Client: My target is human ribonuclease P protein subunit p20: MAENREPRGAVEAELDPVEYTLRKRLPSRLPRRPNDIYVNMKTDFKAQLARCQKLLDGGARGQNACSEIYIHGLGLAINRAINIALQLQAGSFGSLQVAANTSTVELVDELEPETDTREPLTRIRNNSAIHIRVFRVTPK

The starting design is a 65-residue minibinder: SRFSEREREYLAQARGFAREIRRSGDPEEARRNYRALVRLLKANMPGEPSEAFDEELDRIEREMQ

Co-folded model of the target and the binder:
């Protein structure tokens, strides 16, 4: 007698993208400290660079300056994150160093159906990420 | 071995990154990101990278295409 308990929930046929609305969620365990900067492609490059510089410089007398920041870039933003870090280092006259790690970030997409007769879908995909520590070094 | 410990670490990073971005990205974007990573790694390499290291980085880039 054939078993009719086959798993259902996997996509067996091509999904129609018009029938679903993508809702992205941030990966779990992303750092959320004040010195974590998540680079995006919507904000002006110079504005993001200036924000990073301001965190490292602090106020007028250097009060509240961060001794280090972490610049995070996912996918399209990776190149931008790297370029921000390199520009900060290049303008620092040797006072800033960078250390980078790359990782795979698991993204969980929720696909919202356009009609009430379908169930929502959860899609898991991986995305490349870079995490760049920019930190001040003592001159020697 | 052919590579220093730091060179091996960086090559492992470059190989992993190249596989990730080849799978998910626009080829032109992937190459741009890979080249940016290489620039960052070299900017933070202690001393001059070996010719073998540079050749291996180039090989990884070609294999992405």
């Amino acid at each position: 007698m054939a078993e009719n308990r086959e798993p259902r929930g996997a996509v067996e046929a091509e999904l129609d993208p018009v029938e679903y609305t993508l809702r992205k969620r941030l990966p779990s365990r992303l750092p959320r400290r004040p010195n974590d900067i998540y680079v995006n492609m919507k904000t002006d490059f110079k504005a993001q660079l200036a924000r990073c510089q301001k965190l490292l410089d602090g106020g007028a007398r250097g009060q509240n300056a961060c001794s280090e920041i972490y610049i995070h870039g996912l996918g399209l933003a990776i190149n931008r994150a790297i370029n921000i870090a390199l520009q900060l280092q290049a303008g620092s006259f040797g006072s800033l160093q960078v250390a980078a790690n790359t990782s795979t970030v698991e993204l969980v997409d929720e696909l919202e159906p356009e009609t009430d007769t379908r169930e929502p879908l959860t899609r898991i995909r991986n995305n490349s990420a870079i995490h760049i520590r920019v930190f001040r070094v003592t001159p020697k | 071995s052919r590579f220093s410990e730091r060179e091996r670490e960086y090559l492992a990073q470059a190989r992993g990154f190249a596989r990730e971005i080849r799978r998910s990205g626009d080829p032109e974007e992937a190459r741009r990101n890979y080249r940016a990573l290489v620039r960052l790694l070299k900017a933070n390499m202690p001393g001059e990278p070996s010719e073998a290291f540079d050749e291996e980085l180039d090989r990884i880039e070609r294999e992405m295409q």

Where does it sit?

Consultant: Its first two helices cover a patch of target helix, strand and loop. On helix 1, Phe17 lies against target Ile78 and Thr102, and Glu20 hydrogen-bonds to target Thr104. Helix 2 runs past target Leu76, Asn79, Ile82, Asn83 and Leu86. These structures are computed rather than measured, so read every binding effect as a prediction.

Client: Is the Q13L variant worth pursuing for binding?

Consultant: No, it is predicted to bind far worse. Gln13, on binder helix 1, only grazes target Ala100, Asn101 and Thr102, yet with leucine the binder cannot be placed reliably. That strand may prefer a polar neighbor, though such light contacts hardly explain so large a loss.

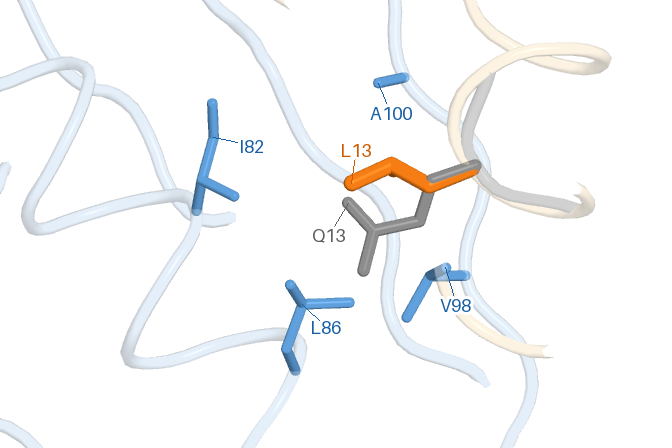
Q13L near target Ile82, Leu86, Val98 and Ala100, with the old binder overlaid on the new pose, the old side chain gray, the new one orange and target residues blue. Here and below, any dashes link polar atoms that lie close in one sampled model; the text counts only contacts that most of the models share.

Client: Does I21T with R39V improve binding, or is it a liability?

Consultant: It improves predicted binding, making this the working design. Binder Thr21, like isoleucine, just brushes target Ser128. On helix 2, Val39 keeps arginine's contact with target Leu86 but gives up its hydrogen bond to Asn83. Target Ala100 loses contact with binder Leu40, while its backbone gains a bond from binder Gln13. Neither mutation can take sole credit.

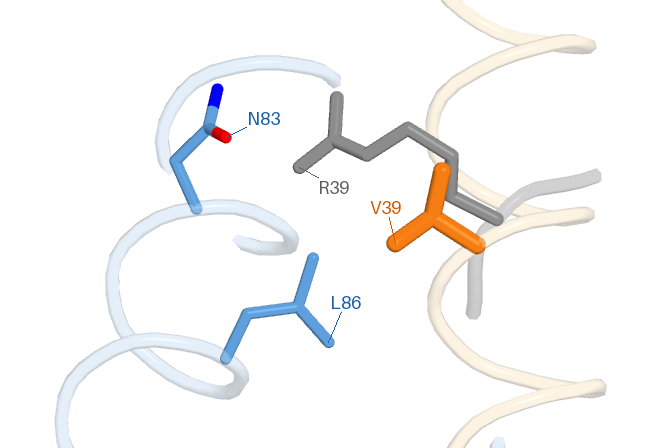
R39V beside target Asn83 and Leu86.

Client: Suppose I say R23Y with N44V would impair recognition of the target. True?

Consultant: True, modeled recognition is severely impaired, leaving no dependable pose. Binder Arg23 only skims target Thr104, whereas Asn44 hydrogen-bonds to target Gln89 and the Val98 backbone. Valine cannot make those bonds and its branched shape may fit poorly, but the tyrosine could also contribute.

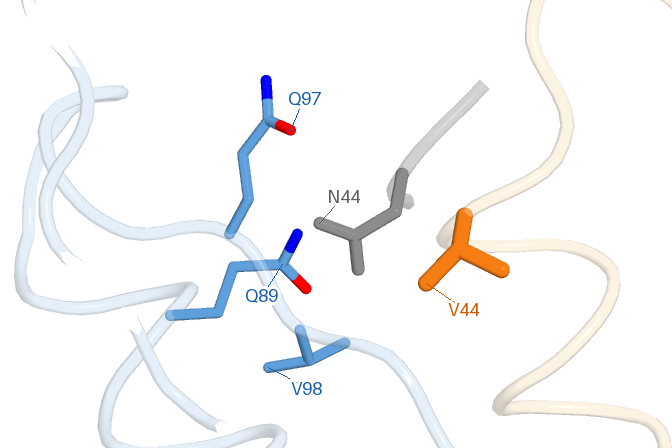
N44V beside target Gln89, Gln97 and Val98.

Client: Before I put E20D with T21A on the order sheet, does it hurt binding?

Consultant: Yes, predicted binding probably suffers. Binder Asp20 bonds to target Thr104, and the backbone hydrogen bond to target Ser128 passes from binder position 20 to 21. However, binder Gln13 loses its bond to target Ala100, and Val39 leaves target Leu86.

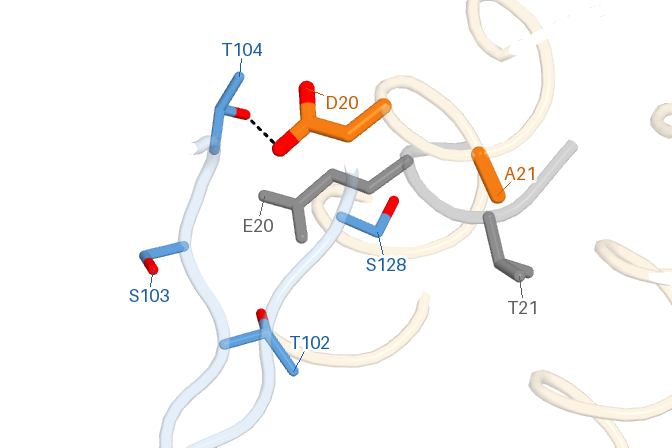
E20D and T21A with target Thr102, Ser103, Thr104 and Ser128.

Client: If we make E20H alone, do we lose affinity?

Consultant: No, expected affinity is about the same. Histidine keeps the backbone bond to target Ser128 and adds packing and a hydrogen bond at Thr104. Binder Asn33 loses its bond to the target Asn79 backbone, perhaps offsetting that. The working design keeps Glu20.

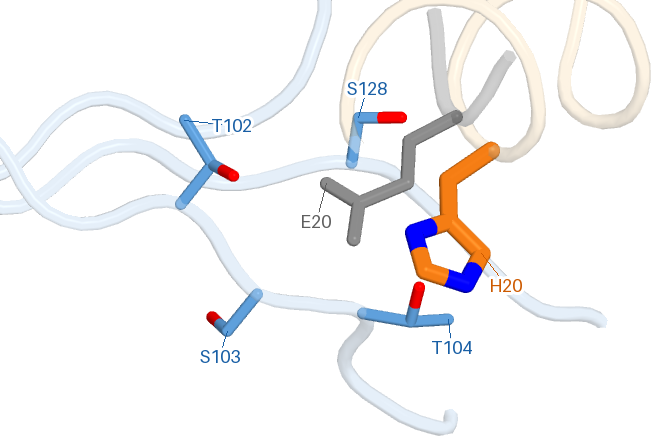
E20H with target Thr102, Ser103, Thr104 and Ser128.

Client: True or false: with E20H and T21A together, it no longer binds as well as the working design.

Consultant: True, it is predicted to bind less well. Binder His20 now rests on target Ser103, and Ala21, like threonine, hardly reaches target Ser128. Farther off, binder Leu40 loses target Ile82 and Ile132. Since E20H alone is neutral, I suspect the alanine, at least in this pairing.

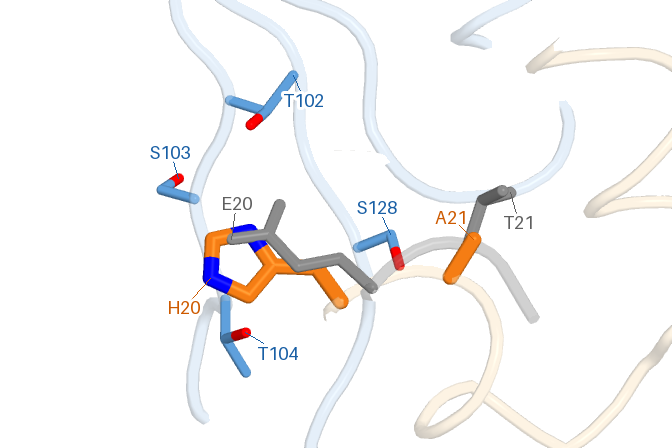
E20H and T21A with target Thr102, Ser103, Thr104 and Ser128.

Client: Is a variant combining E20H, E29D, V39R and N44A worth pursuing?

Consultant: Yes, it is predicted to bind far better and becomes the working design. Binder His20 moves from target Ser128 to Asn126 and Asn127, Asp29 stays against target Leu76, and the restored Arg39 regains its bond to target Asn83. Ala44 sheds asparagine's hydrogen bonds but still meets target Val98. Binder Gln13 and Asn33 gain bonds to the target backbone at Thr102 and Gly75, respectively. A small residue at 44 may let the helices seat better, though this step cannot separate the four mutations.

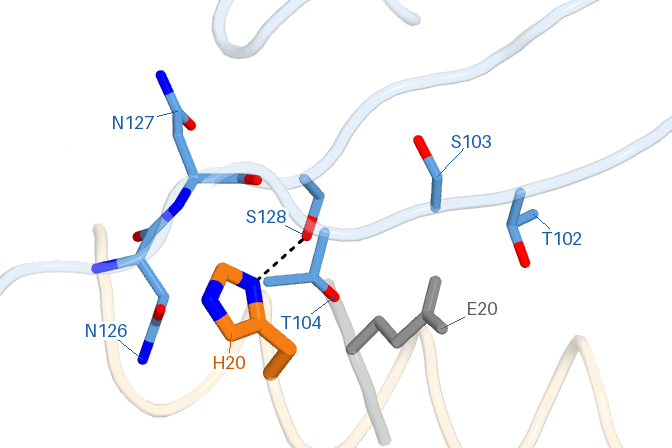
E20H among target Thr102, Ser103, Thr104, Asn126, Asn127 and Ser128.

Client: Does H20D improve binding, or is it a liability?

Consultant: It improves computed binding slightly, so the working design takes Asp20. Histidine's contacts with target Asn126 and Asn127 give way to packing and a hydrogen bond at Thr104, whose hydroxyl plausibly suits a short carboxylate. Binder Ser24 also gains a bond to target Asn127.

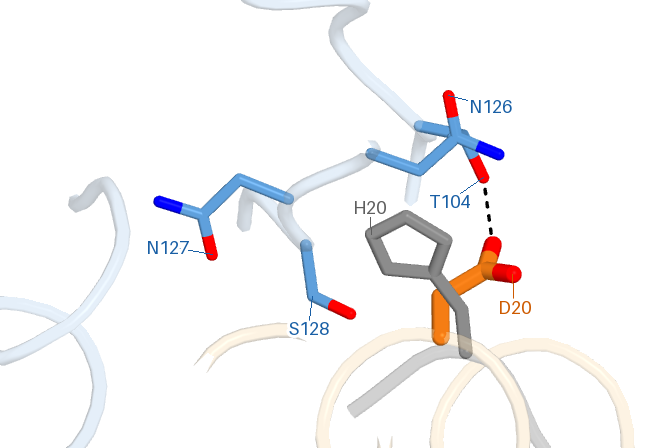
H20D with target Thr104, Asn126, Asn127 and Ser128.

Client: F17M, T21A, S24A and N33D together would impair recognition. True?

Consultant: True, predicted recognition is impaired. Binder Phe17 spans target Ile78, Thr102 and Ser128, while methionine keeps only Ile78. The alanines lose the bonds to target Ser128 and Asn127. Binder Asp33 loses asparagine's bonds to the target backbone at Gly75 and Asn79, possibly because a carboxylate cannot donate hydrogen bonds. Any of these losses could matter.

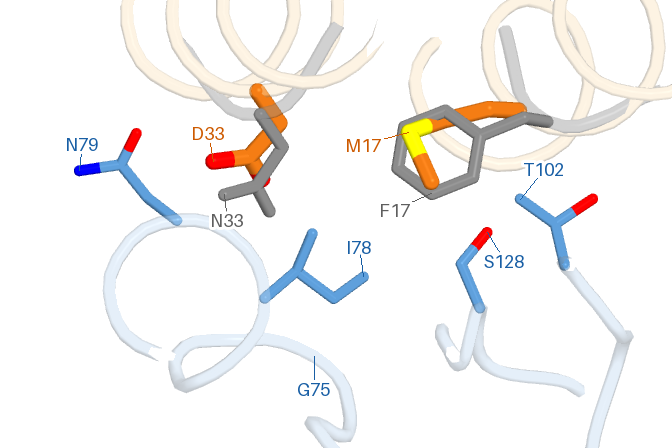
F17M and N33D with target Gly75, Ile78, Asn79, Thr102 and Ser128.

Client: Before I order S24R with A43V, tell me: does it hurt binding?

Consultant: Yes, modeled binding suffers. Binder Arg24 keeps serine's bond to target Asn127 and reaches Gly75, while Val43 firms up alanine's faint contact with target Leu86, Gln89 and Val98. But binder Asp29 and Arg39 lose target Leu76 and Leu86, respectively, so the added bulk may unsettle existing contacts.

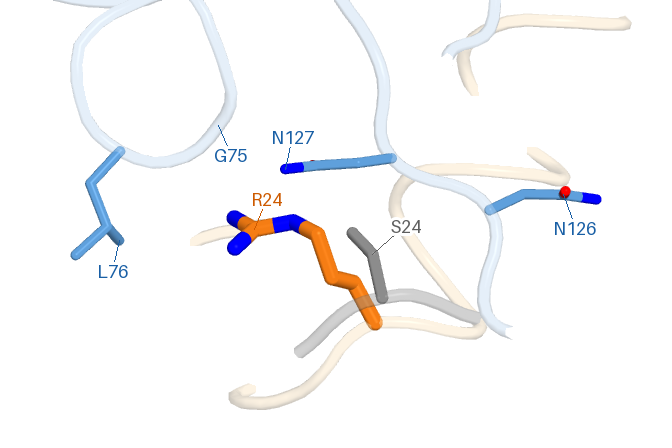
S24R near target Gly75, Leu76, Asn126 and Asn127.

Client: If we make T21I and E55R, do we lose affinity?

Consultant: No, predicted affinity is roughly kept. Binder position 21 bonds to target Ser128 through its backbone, which isoleucine can do too. Position 55, on helix 3, makes no lasting target contact with either charge. Binder Ser24 and Asp29 lose their target contacts at little apparent cost. Neither mutation is carried forward.

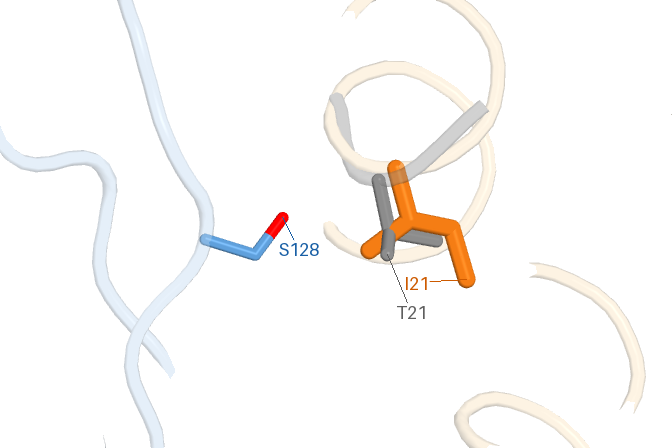
T21I beside target Ser128.

Client: True or false: with T21I and A44N, it no longer binds as well as the working design.

Consultant: True, it is expected to bind far less well. Binder Ile21 keeps the backbone bond, but Asn44 trades alanine's contact with target Val98 for a hydrogen bond to Gln89. The pose shifts, and binder Gln13, Phe17 and Asp20 each lose a contact. Because T21I is tolerated in the previous step, asparagine is the likely cause, despite its new bond.

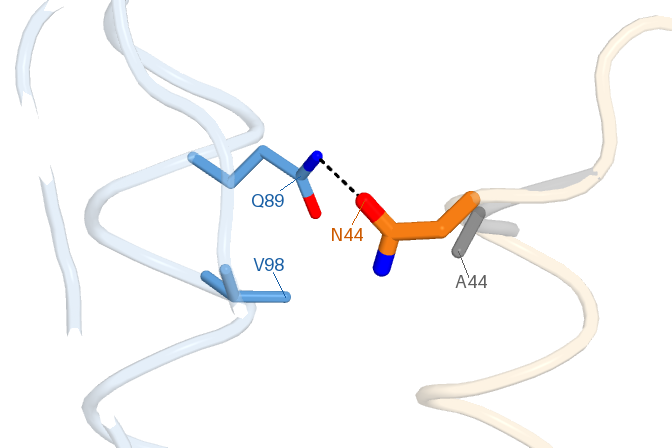
A44N near target Gln89 and Val98, with the old binder overlaid on the new pose.

Client: Is D29I worth pursuing?

Consultant: Not for binding, which is predicted to be essentially unchanged. Isoleucine lies against target Leu76 just as aspartate does, so extra hydrophobicity seems to buy little there. Binder Arg23 gains a salt bridge to target Glu12, while Ser24 loses target Asn127. Asp29 stays.

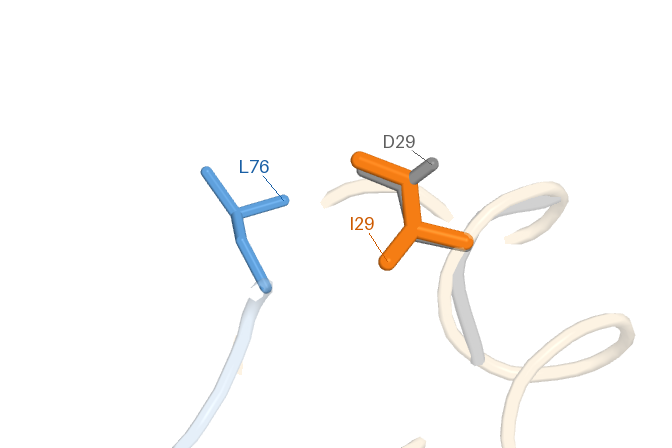
D29I beside target Leu76.

Client: Does combining Y10F, T21A, N33L and P49V improve binding, or is it a liability?

Consultant: It's a major predicted liability, and no trustworthy pose emerges. In the working design, Tyr10 only grazes target Ala100, loop residue Pro49 has no stable target contact, and Thr21 bonds to target Ser128. Leucine cannot replace the Asn33 side chain's bonds to the target backbone at Gly75 and Asn79. That is a plausible cause, but T21A is also suspect.

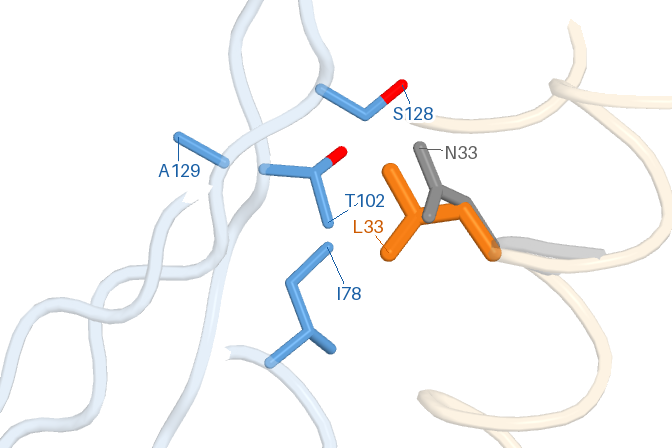
N33L near target Ile78, Thr102, Ser128 and Ala129, with the old binder overlaid on the new pose.

Client: A36K would impair recognition of the target. True?

Consultant: True, computed recognition weakens. On helix 2, lysine keeps alanine's contacts with target Asn79 and Ile82 and adds a bond to Asn83. Yet on helix 1, Phe17, Asp20 and Thr21 lose contacts with target Thr102, Thr104 and Ser128, respectively. I infer that a long side chain here disturbs how the neighboring helix sits.

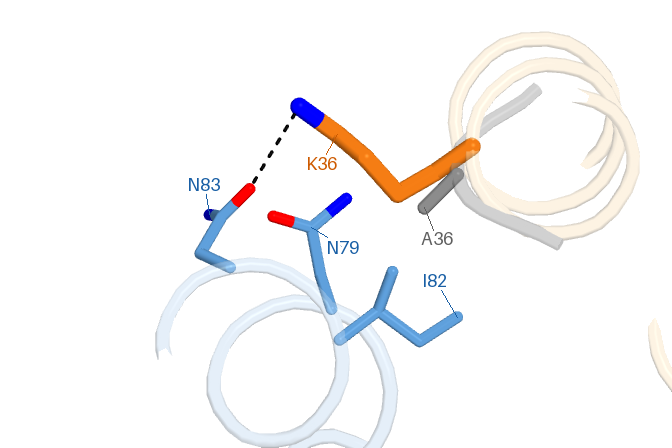
A36K with target Asn79, Ile82 and Asn83.

Client: Before Q13H, D29F, N33R and A36I go on the order sheet as one variant, do they hurt binding?

Consultant: Yes, predicted binding suffers greatly. Binder His13 still engages target Asn101 and Thr102, but without glutamine's bond to the backbone. Phe29 scarcely meets target Leu76, and Arg33 retains target Gly75 while losing Ile78 and Asn79. Ile36 keeps alanine's partners, yet the same helix 1 contacts vanish as with Lys36. That again hints at crowding, without isolating it.

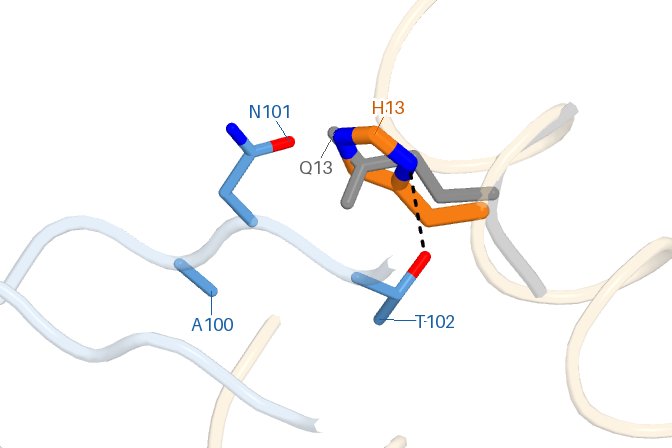
Q13H beside target Ala100, Asn101 and Thr102.

Client: If we make Q13S, A36Y, L40M and A44I, do we lose affinity?

Consultant: Yes, expected affinity falls sharply, and the binder finds no convincing placement. Its Leu40 normally nestles among target Ile82, Val98, Ala100, Ile130 and Ile132. This step reshapes that hydrophobic side chain, enlarges both flanking alanines and shortens the residue that bonds to target Thr102, so the blame cannot be assigned.

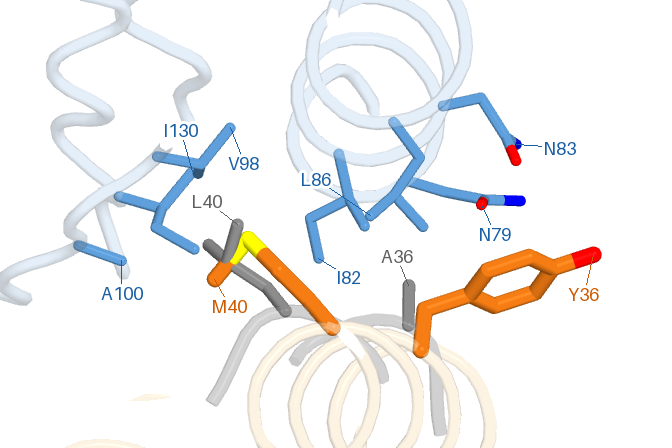
L40M and A36Y among target Asn79, Ile82, Asn83, Leu86, Val98, Ala100 and Ile130.

Client: True or false: with D20H, K42R, A44Q and D54L, it no longer binds as well as the working design.

Consultant: True, modeled binding is weaker. Binder His20 loses aspartate's bond to target Thr104. Gln44 reaches beyond target Val98 to Ala99 and the Ala100 backbone, but binder Gln13, Phe17 and Ser24 each lose an interaction. Binder positions 42 and 54 have no persistent target contact before or after, making 20 and 44 the likelier causes.

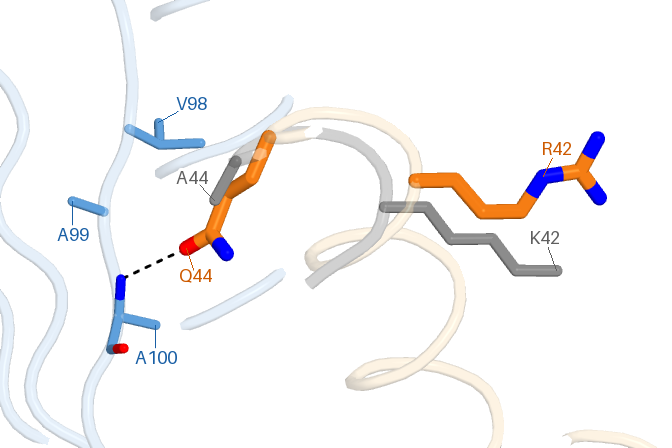
A44Q and K42R with target Val98, Ala99 and Ala100.

Client: Is D20L with L37H worth pursuing for binding?

Consultant: No, it is predicted to bind far worse, with no credible pose. Leucine cannot make the hydrogen bond from binder Asp20 to target Thr104, and histidine puts a polar ring where binder Leu37 rests against target Thr102. Either or both could be responsible.

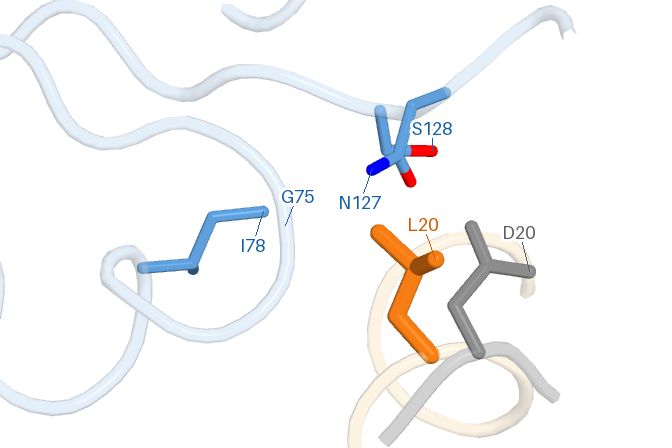
D20L near target Gly75, Ile78, Asn127 and Ser128, with the old binder overlaid on the new pose.

Client: Which design comes out best?

Consultant: The working design from the H20D step, predicted to bind far better than the start. Its net mutations are E20D, I21T, E29D and N44A: SRFSEREREYLAQARGFARDTRRSGDPEDARRNYRALVRLLKAAMPGEPSEAFDEELDRIEREMQ

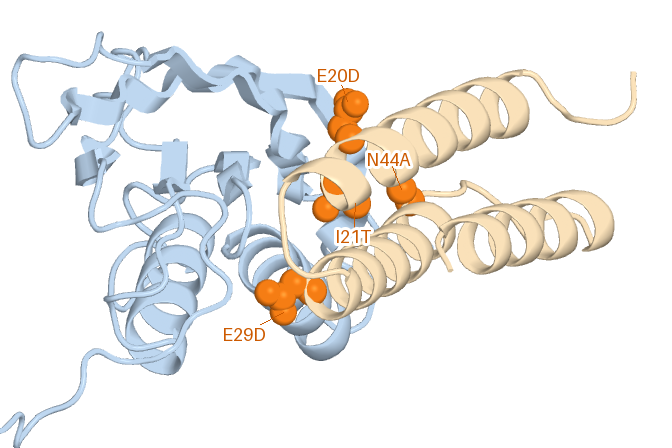
The final complex, with the target pale blue, the binder pale orange and side chains that differ from the start as orange spheres.

Client: So what does this target want from a binder?

Consultant: On helix 2, the predictions favor Leu40 in the hydrophobic patch around target Ile82 and Val98, flanked by small alanines at 36 and 44. Asn33 bonds to the target backbone, and Arg39 to target Asn83, although valine at 39 also appears in an improved design. On helix 1, they favor Gln13 bonding to target Thr102, aromatic Phe17 over target Ile78 and, by a small margin, Asp20 at target Thr104. Support for binder Phe17, Asn33 and Leu40 comes only from contacts and combined mutations.

Binder position 29 accepts aspartate or isoleucine, and 21 accepts threonine or isoleucine. The predictions argue against leucine at 13, probably alanine at 21, and larger side chains at 36 or 44, where even a new hydrogen bond can come with lost contacts on the other helix.